The target is a GYD family protein, with this sequence: MAMYLILTRLEPTAVSDPAELKTIAETVKAKIKERCPSVDWKDSYATLGQFDVIDLVESDDPKEVERAAMIIRSYGHGSTETLLATPWKEFLEAM

The starting binder is a nanobody, numbered sequentially along its chain: QVQLVESGGGSVQAGGSLRLSCAASGNTGSLFKMGWFRQGPGKEREGVASIFVSSGITYYTDSVKGRFTISQDNAKNTIYLQMNSLKPEDTAMYFCAGGVNLWGNELDPSNYDYWGRGTQVTVSS

Folding the sequences together gives this model.
Amino acid sequence: MAMYLILTRLEPTAVSDPAELKTIAETVKAKIKERCPSVDWKDSYATLGQFDVIDLVESDDPKEVERAAMIIRSYGHGSTETLLATPWKEFLEAM
Amino acid sequence: QVQLVESGGGSVQAGGSLRLSCAASGNTGSLFKMGWFRQGPGKEREGVASIFVSSGITYYTDSVKGRFTISQDNAKNTIYLQMNSLKPEDTAMYFCAGGVNLWGNELDPSNYDYWGRGTQVTVSS
């Protein structure tokens, strides 16, 4: 499986009520389970800086990762950037 | 820290109904999900029904769909399991569980962090 980082910027209105943020997260998770069944969601981080959330996912199907990112944008009230990631040690060993 | 207390178990005839309750206390704001699990004699604990506590989205194992309904009363930090059309194979110890992790299979016991002591449900033929 390949590793991806999905970097999300939340819209300002998405953080006005903590209860809404939990509901949005649960809704996004349910849609990803429905539409992207082969994506393995490894972890999620709230981050400081230019991004608000970083999701670590694994998949053999980049189209499912793109669908997951679209679901986050549509239901999660934010914008995303997606990075294909290789662990640094593994990258150096293949050189 | 979260404490879970089940109630409502008992004995009924096949075709009967029972309603289980699970009251949560402590740091309940940490929970993303709650659920009902059951363990029959000589069997592994299996997921029955679960609910995401903020959205109300529910999941059911196939063998209980259309017969069991999970619900919640957030003002009381309580979930319920309405069990209708009970069958002898529903006989088990039923456990309430709470999970702090959003991800993972919602009916997999390994994705839950807090457990009640269980309440016995016995369905006679």

All structures and binding outcomes here are computed predictions, and none has been measured.

## Mutant 1: positions 52 and 102

We change the binder's Phe52 to Val and Leu102 to Tyr, and predicted affinity is lower than for the starting design. Originally, Phe52 in CDR2 and Leu102 in CDR3 both lie against Glu26 and Lys29 on a target helix, and the leucine also reaches Ala25. The mutant cannot be placed reliably on the target. Shrinking one side chain while enlarging the other may spoil their shared fit, and we keep the starting design.

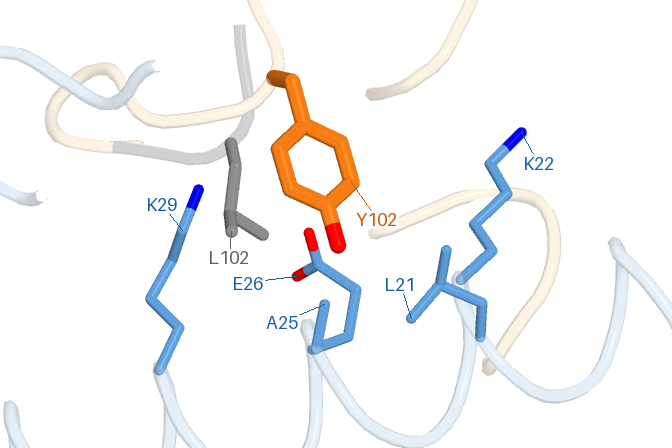
Leu102 to Tyr is shown near target Ala25, Glu26 and Lys29, with the old side chain gray, the new one orange and target residues blue. In every panel, a dashed line is a polar contact in that particular model; the text follows the consensus of the predictions, so the two can differ.

## Mutant 2: positions 55 and 105

With Ser55 to Ala and Asn105 to Asp, the nanobody is predicted to bind better. Ala55 gives up the serine's side-chain hydrogen bond to target Glu26, keeps the backbone one, and leans on Thr23 instead. Asp105 just grazes target Lys33, where asparagine had no steady partner. A negative charge near that lysine may help, though we cannot divide the credit. Both replacements go forward.

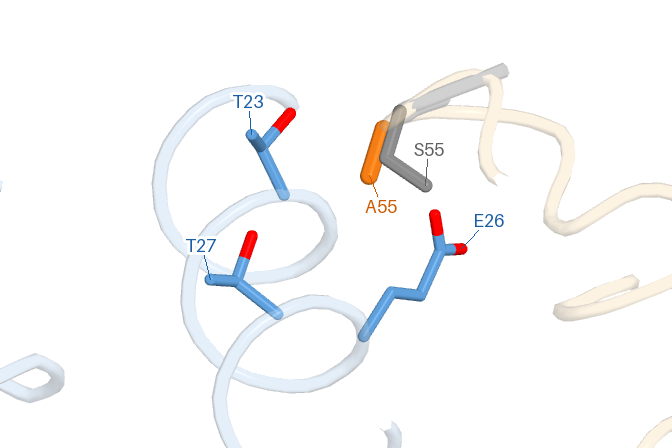
Ser55 to Ala appears beside target Thr23, Glu26 and Thr27.

## Mutant 3: positions 52, 54 and 103

Next come Phe52 to Tyr, Ser54 to His and Trp103 to Met, and predicted affinity is higher than for the best design so far. Tyr52 stays against target Glu26 and now meets Lys29 through a hydrogen bond. His54 retains the serine's contacts with target Lys22, Thr23 and Glu26, while adding packing and a side-chain hydrogen bond to Glu26. Its larger, polar ring plausibly covers this part of the helix more fully.

Met103 keeps the contact with target Trp41 and picks up Asp43, both on strands, but lets go of Lys29 and Ser44. Elsewhere, binder Leu102 trades packing on target Lys29 for a backbone hydrogen bond, and binder Leu31 loses its backbone bond to target Lys22. We carry all three replacements forward.

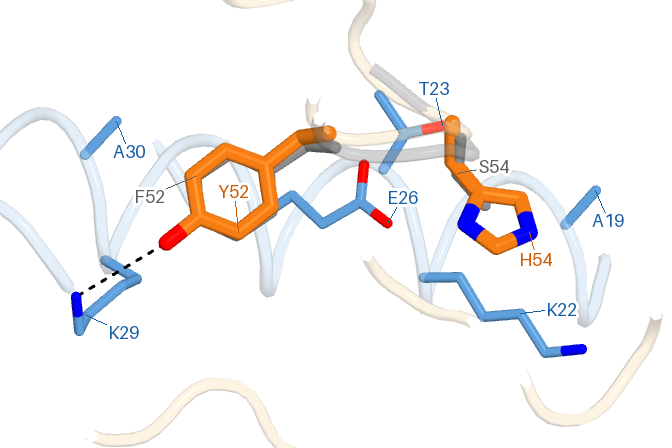
Ser54 to His and Phe52 to Tyr are drawn with target Lys22, Thr23, Glu26 and Lys29.

## Mutant 4: positions 52 and 55

Changing Tyr52 to Leu and Ala55 to Thr lowers predicted affinity. Thr55 adds packing against target Thr23 and Glu26, plus a hydrogen bond to the latter. But Leu52 cannot make the tyrosine's bond to target Lys29, and binder His54 slips off Thr23. The new contacts apparently do not repay those losses, so we drop the pair.

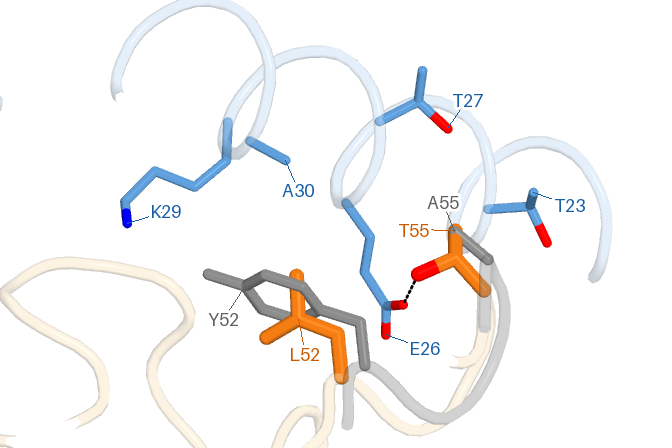
Ala55 to Thr and Tyr52 to Leu appear with target Thr23, Glu26 and Lys29.

## Mutant 5: positions 32, 53 and 54

This mutant combines Phe32 to Glu, Val53 to His and His54 to Asp, and it is predicted to bind far worse. Beforehand, Phe32 in CDR1 and His54 both rest on target Lys22 and Glu26, while Val53 only brushes Glu26. No dependable complex emerges afterward. Repulsion between that glutamate and the two new acids is a reasonable guess. We keep none of the three.

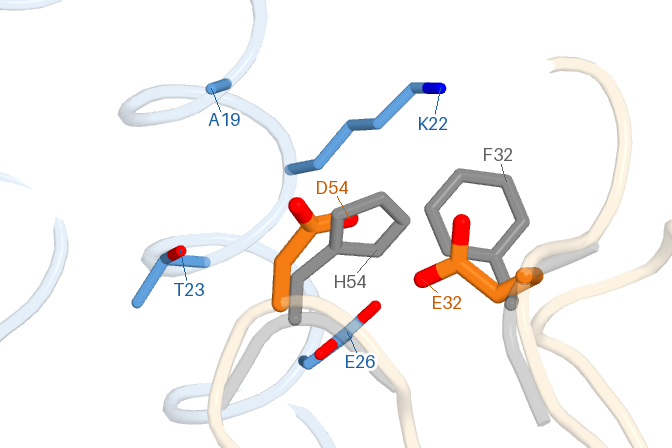
His54 to Asp and Phe32 to Glu are shown near target Lys22, Thr23 and Glu26.

## Mutant 6: positions 102 and 105

After Leu102 to Pro and Asp105 to Ser, predicted affinity is much lower. Proline loses the leucine's packing on target Ala25 and Glu26 and its backbone hydrogen bond to Lys29, perhaps because the ring constrains the loop. Ser105 loses the salt bridge that Asp105 makes with target Lys33 in the best design so far. Binder Met103 gains a contact with Lys29, but we discard the mutant.

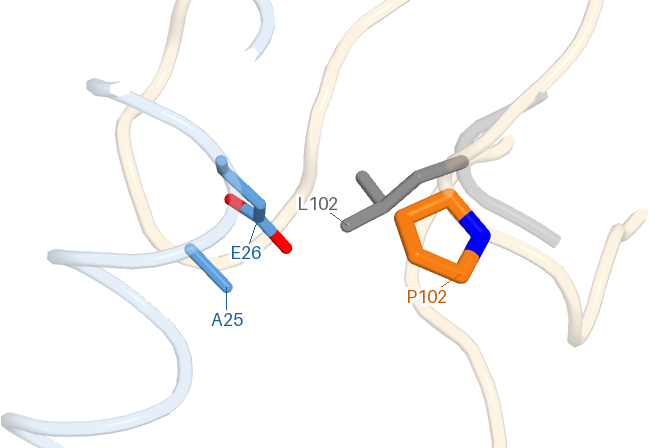
Leu102 to Pro is drawn beside target Ala25 and Glu26.

## Mutant 7: positions 29 and 102

Now we take Gly29 to Pro and Leu102 to Ser, giving far worse predicted binding. Ser102 preserves the backbone bond to target Lys29, and binder Pro29 makes one to target Lys22. What disappears is the packing on Ala25 and Glu26, along with binder Asp105's salt bridge. This suggests that the leucine's nonpolar side chain matters in addition to its backbone. Neither replacement stays.

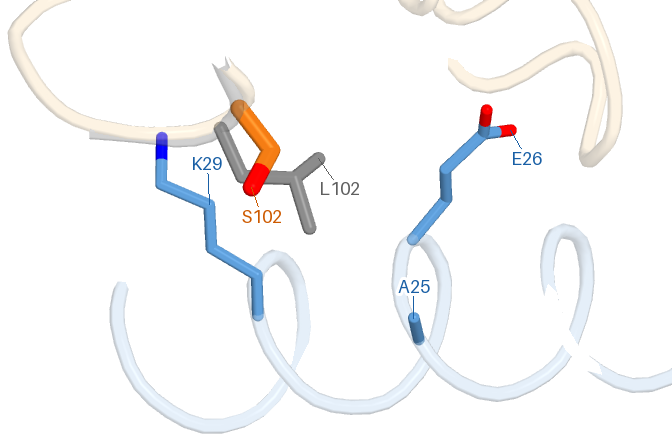
Leu102 to Ser appears with target Ala25, Glu26 and Lys29.

## Mutant 8: positions 29 and 59

Gly29 to Gln with Tyr59 to Phe leaves predicted affinity about the same. Like the glycine, Gln29 only skims target Lys22. Phe59 leaves target Lys33 and lightly touches Ala30, while binder Tyr52 gains packing on target Lys29 and Ala30, and Leu102 on Lys29. These shifts may cancel out, and the best design so far stands.

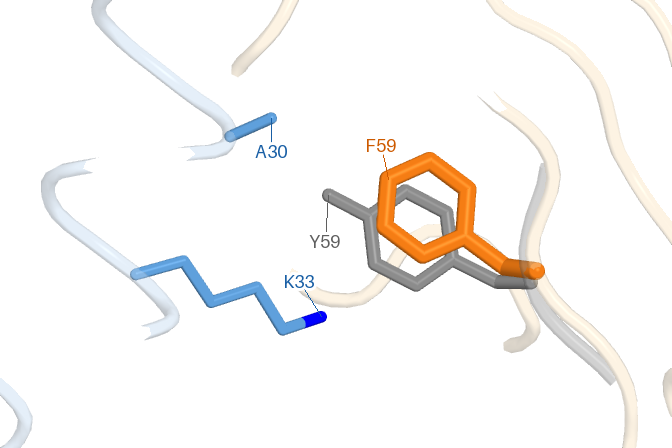
Tyr59 to Phe is shown with target Ala30 and Lys33.

## Mutant 9: positions 53, 59 and 102

Here we make Val53 to Ile, Tyr59 to His and Leu102 to Phe, and predicted affinity is far lower. Ile53 remains at the fringe of target Glu26, and His59 loses the tyrosine's contact with target Lys33. Phe102 still lies against target Ala25 and Glu26, but packs against Lys29 in place of the backbone hydrogen bond. The bulkier ring may displace the loop, although its effect is not isolated. We set this mutant aside.

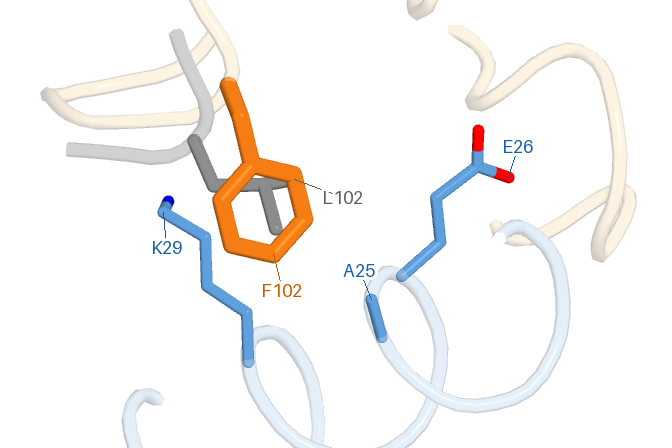
Leu102 to Phe is drawn with target Ala25, Glu26 and Lys29.

## Mutant 10: positions 53 and 104

With Val53 to Thr and Gly104 to Leu, the design is predicted to bind worse. Position 53 hardly engages the target either way. Gly104, however, makes a backbone hydrogen bond to target Lys29, and Leu104 finds no lasting contact. Binder Leu102's bond to Lys29 and Asp105's salt bridge also vanish. Glycine may permit a loop shape that leucine disfavors, and we take neither replacement.

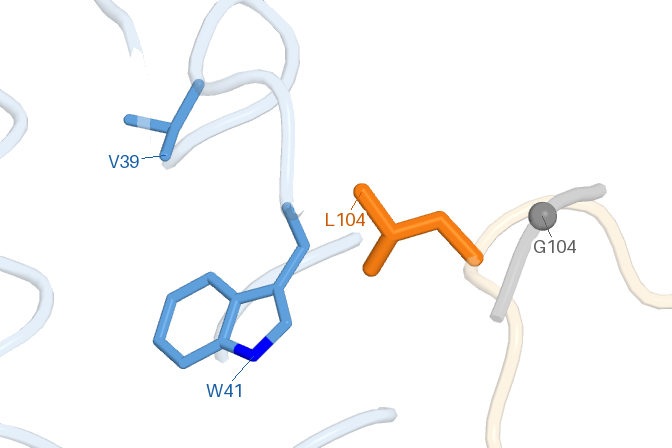
Gly104 to Leu appears near target Val39 and Trp41.

## Mutant 11: positions 29, 32 and 106

The replacements are Gly29 to Leu, Phe32 to Asp and Glu106 to Tyr, and predicted binding is much worse. No trustworthy pose results, so we reason from the old contacts. Gly29 is marginal, but Glu106 forms salt bridges with target Lys29 and Lys33, which neutral tyrosine cannot reproduce. Asp32 would also bring an acid near target Glu26. All three are dropped.

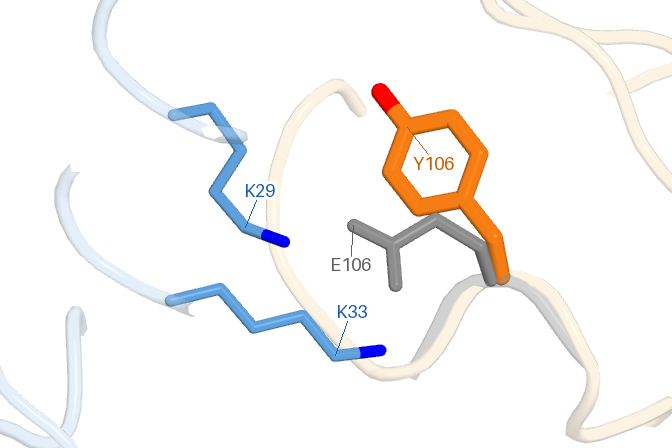
Glu106 to Tyr is laid onto the earlier design's pose, beside target Lys29 and Lys33.

## Mutant 12: positions 32 and 52

Phe32 to His together with Tyr52 to Arg sends predicted affinity sharply lower. Both original rings press on target Glu26, and the mutant has no convincing placement. Arginine might seem a natural partner for that glutamate, but it would also sit near the positive target Lys29. Repulsion or lost packing could be responsible, and we keep the earlier residues.

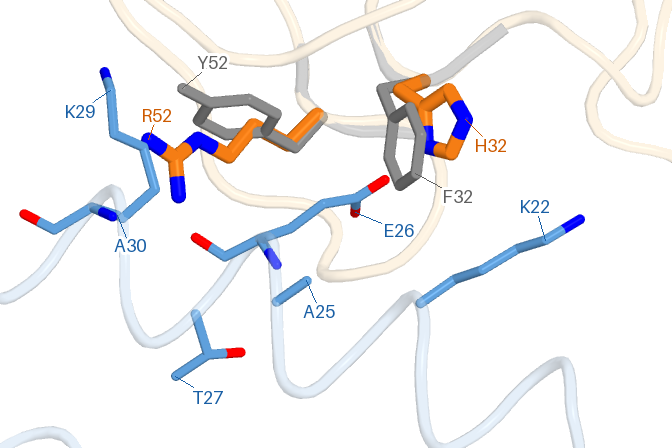
Phe32 to His and Tyr52 to Arg are overlaid on the earlier design's pose, with target Lys22, Glu26 and Lys29.

## Mutant 13: positions 57 and 59

We change Ile57 to Leu and Tyr59 to Thr, and the mutant is predicted to bind worse. Steady packing by Ile57 on target Ala30 gives way to glancing contacts, and threonine seems too short to reach target Lys33. Binder Leu102 also exchanges its backbone bond to target Lys29 for packing. The pair is not kept.

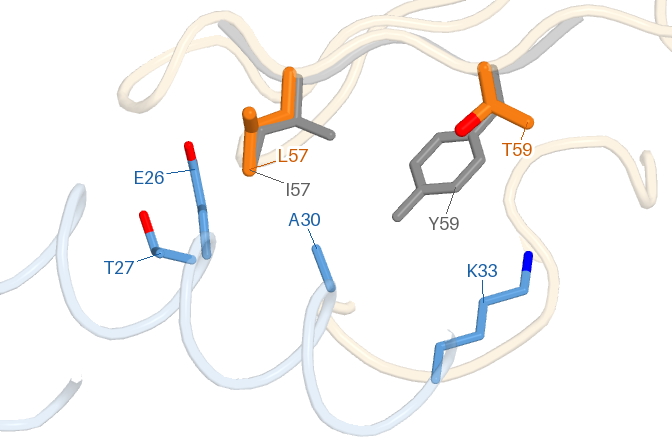
Ile57 to Leu and Tyr59 to Thr are shown with target Glu26, Thr27, Ala30 and Lys33.

## Mutant 14: positions 32, 33 and 52

Changing the binder's Phe32 to Asn, Lys33 to Thr and Tyr52 to Phe gives higher predicted affinity. Phe52 gives up the hydrogen bond to target Lys29 and lies across Glu26, Lys29 and Ala30, whose carbon atoms offer a suitable surface for a nonpolar ring. Asn32 only grazes target Lys22 and Glu26, and binder Asp105 loses its salt bridge.

Binder position 33 has no steady contact before or after, though removing a positive charge might help near a lysine-rich helix. The contacts alone do not explain the gain. With all three replacements, this becomes the best design so far.

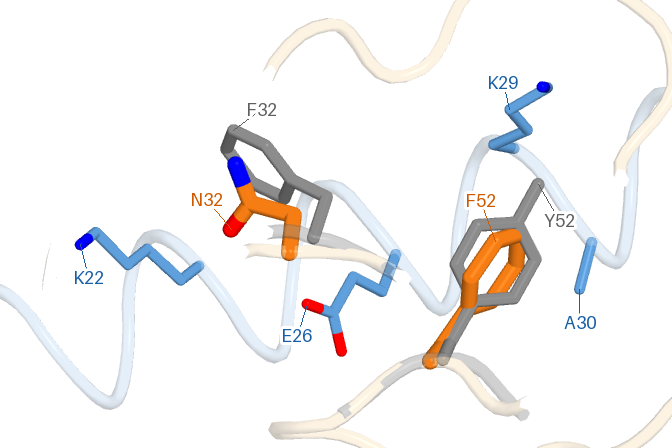
Tyr52 to Phe and Phe32 to Asn appear with target Lys22, Glu26, Lys29 and Ala30.

## Mutant 15: positions 54 and 103

For His54 to Asn and Met103 to Trp, predicted affinity is lower. Asn54 makes the same kinds of contact as histidine with target Lys22, Thr23 and Glu26. Trp103 stays on target Trp41 and swaps Asp43 for packing on Lys29 and a hydrogen bond to Ser44. Nothing here clearly accounts for the decline. We retain His54 and Met103.

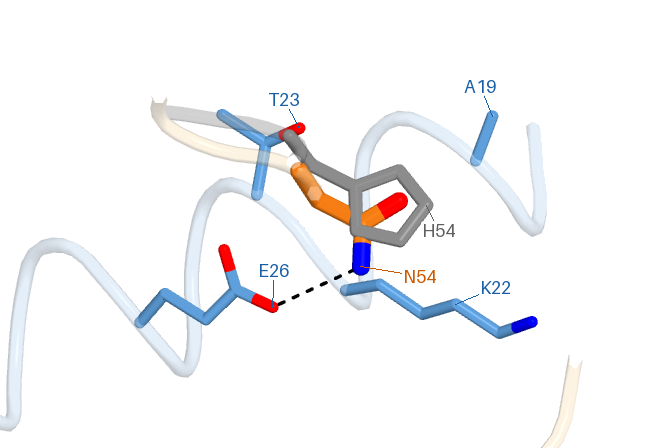
His54 to Asn is drawn with target Ala19, Lys22, Thr23 and Glu26.

## Mutant 16: positions 54, 103 and 111

We repeat His54 to Asn and Met103 to Trp, adding Asn111 to Asp, and predicted affinity roughly matches the best design so far. Comparison with the previous mutant suggests that Asp111 recovers the loss, despite having no steady target contact. Asn54 gains a backbone bond to target Thr23, and Trp103 reaches target Ile32, so the effect may be indirect, through loop shape or charge. With no net gain, nothing is carried forward.

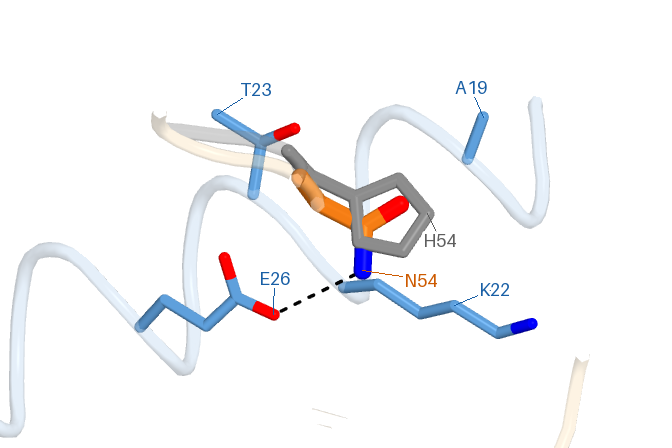
His54 to Asn appears among target Ala19, Lys22, Thr23 and Glu26.

## Mutant 17: positions 29 and 102

With Gly29 to Arg and Leu102 to Arg, the nanobody is predicted to bind far worse. In the best design so far, Gly29 has a backbone bond to target Lys22, and Leu102 covers Ala25 and Glu26 while bonding to target Lys29. The mutant's position is uncertain, but long, positive side chains probably fit poorly beside these lysines. We discard both.

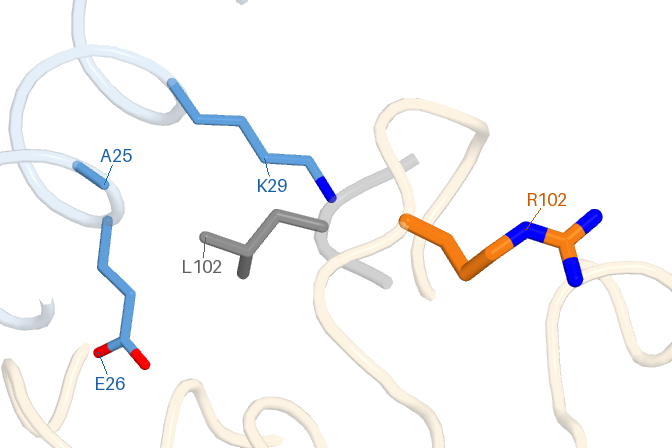
Leu102 to Arg is shown near target Ala25, Glu26 and Lys29.

## Mutant 18: positions 32 and 103

Asn32 to Phe and Met103 to Pro give a much lower predicted affinity. Phe32 regains its packing on target Lys22 and Glu26. Pro103, though, abandons target Trp41 and Asp43, and binder Tyr59 comes away from target Lys33. Since earlier leading designs carry Phe32, proline is the likelier cause, being short and rigid. Neither is adopted.

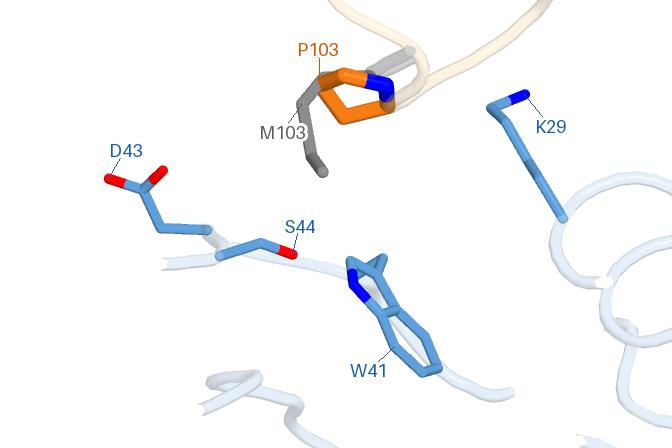
Met103 to Pro is drawn with target Lys29, Trp41, Asp43 and Ser44.

## Mutant 19: positions 57 and 59

When we change Ile57 to Arg and Tyr59 to Phe, predicted binding is far worse. Arg57 still rests on target Ala30 and Phe59 on target Lys33, so the contacts offer no explanation. Phe59 is tolerated in mutant 8, on a different background, which points tentatively to the arginine's charge near the target's lysines. We leave both out.

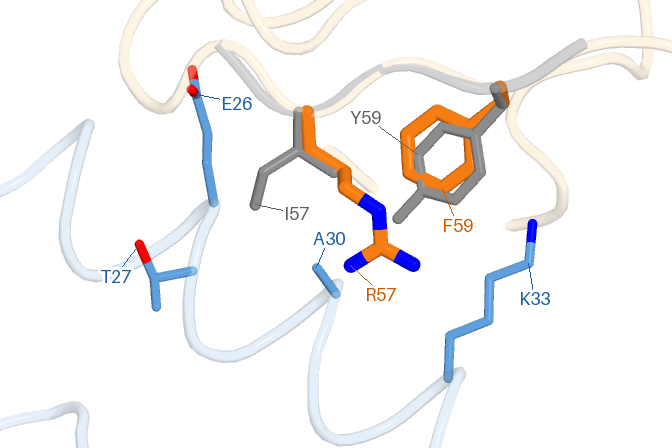
Ile57 to Arg and Tyr59 to Phe appear with target Glu26, Thr27, Ala30 and Lys33.

## The final design and what the predictions favor

The overall best is mutant 14: QVQLVESGGGSVQAGGSLRLSCAASGNTGSLNTMGWFRQGPGKEREGVASIFVHAGITYYTDSVKGRFTISQDNAKNTIYLQMNSLKPEDTAMYFCAGGVNLMGDELDPSNYDYWGRGTQVTVSS

It carries Phe32 to Asn, Lys33 to Thr, Ser54 to His, Ser55 to Ala, Trp103 to Met and Asn105 to Asp, with position 52 back at phenylalanine. It is predicted to bind far better than the start, and its modelled interface is moderately confident.

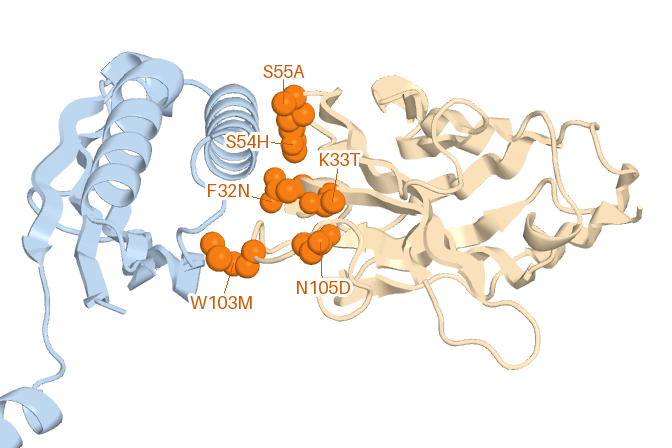
The whole final complex shows the target in pale blue and the binder in pale orange, with side chains that differ from the start as orange spheres.

Because the replacements come in groups, preferences at single positions remain inferences. The predictions favor a binder that covers the target helix from Lys22 to Lys33. In CDR2, that means an aromatic ring at 52 over target Glu26 and Lys29, histidine at 54 to pack and hydrogen bond with Glu26, and a small residue at 55. Further along, binder Ile57 suits target Ala30, and an aromatic residue at 59 reaches toward target Lys33.

In CDR3, they favor leucine at 102 against target Ala25 and Glu26, methionine at 103 reaching Trp41 and Asp43, and glycine at 104, with backbone bonds from 102 and 104 to target Lys29. Glutamate at 106 pairs with target Lys29 and Lys33.

They disfavor arginine at binder positions 52, 57 and 102, acids at 32 and 54 beside target Glu26, and proline at 102 or 103. Leu102 looks especially worth keeping, since every mutant that replaces it is predicted to bind worse.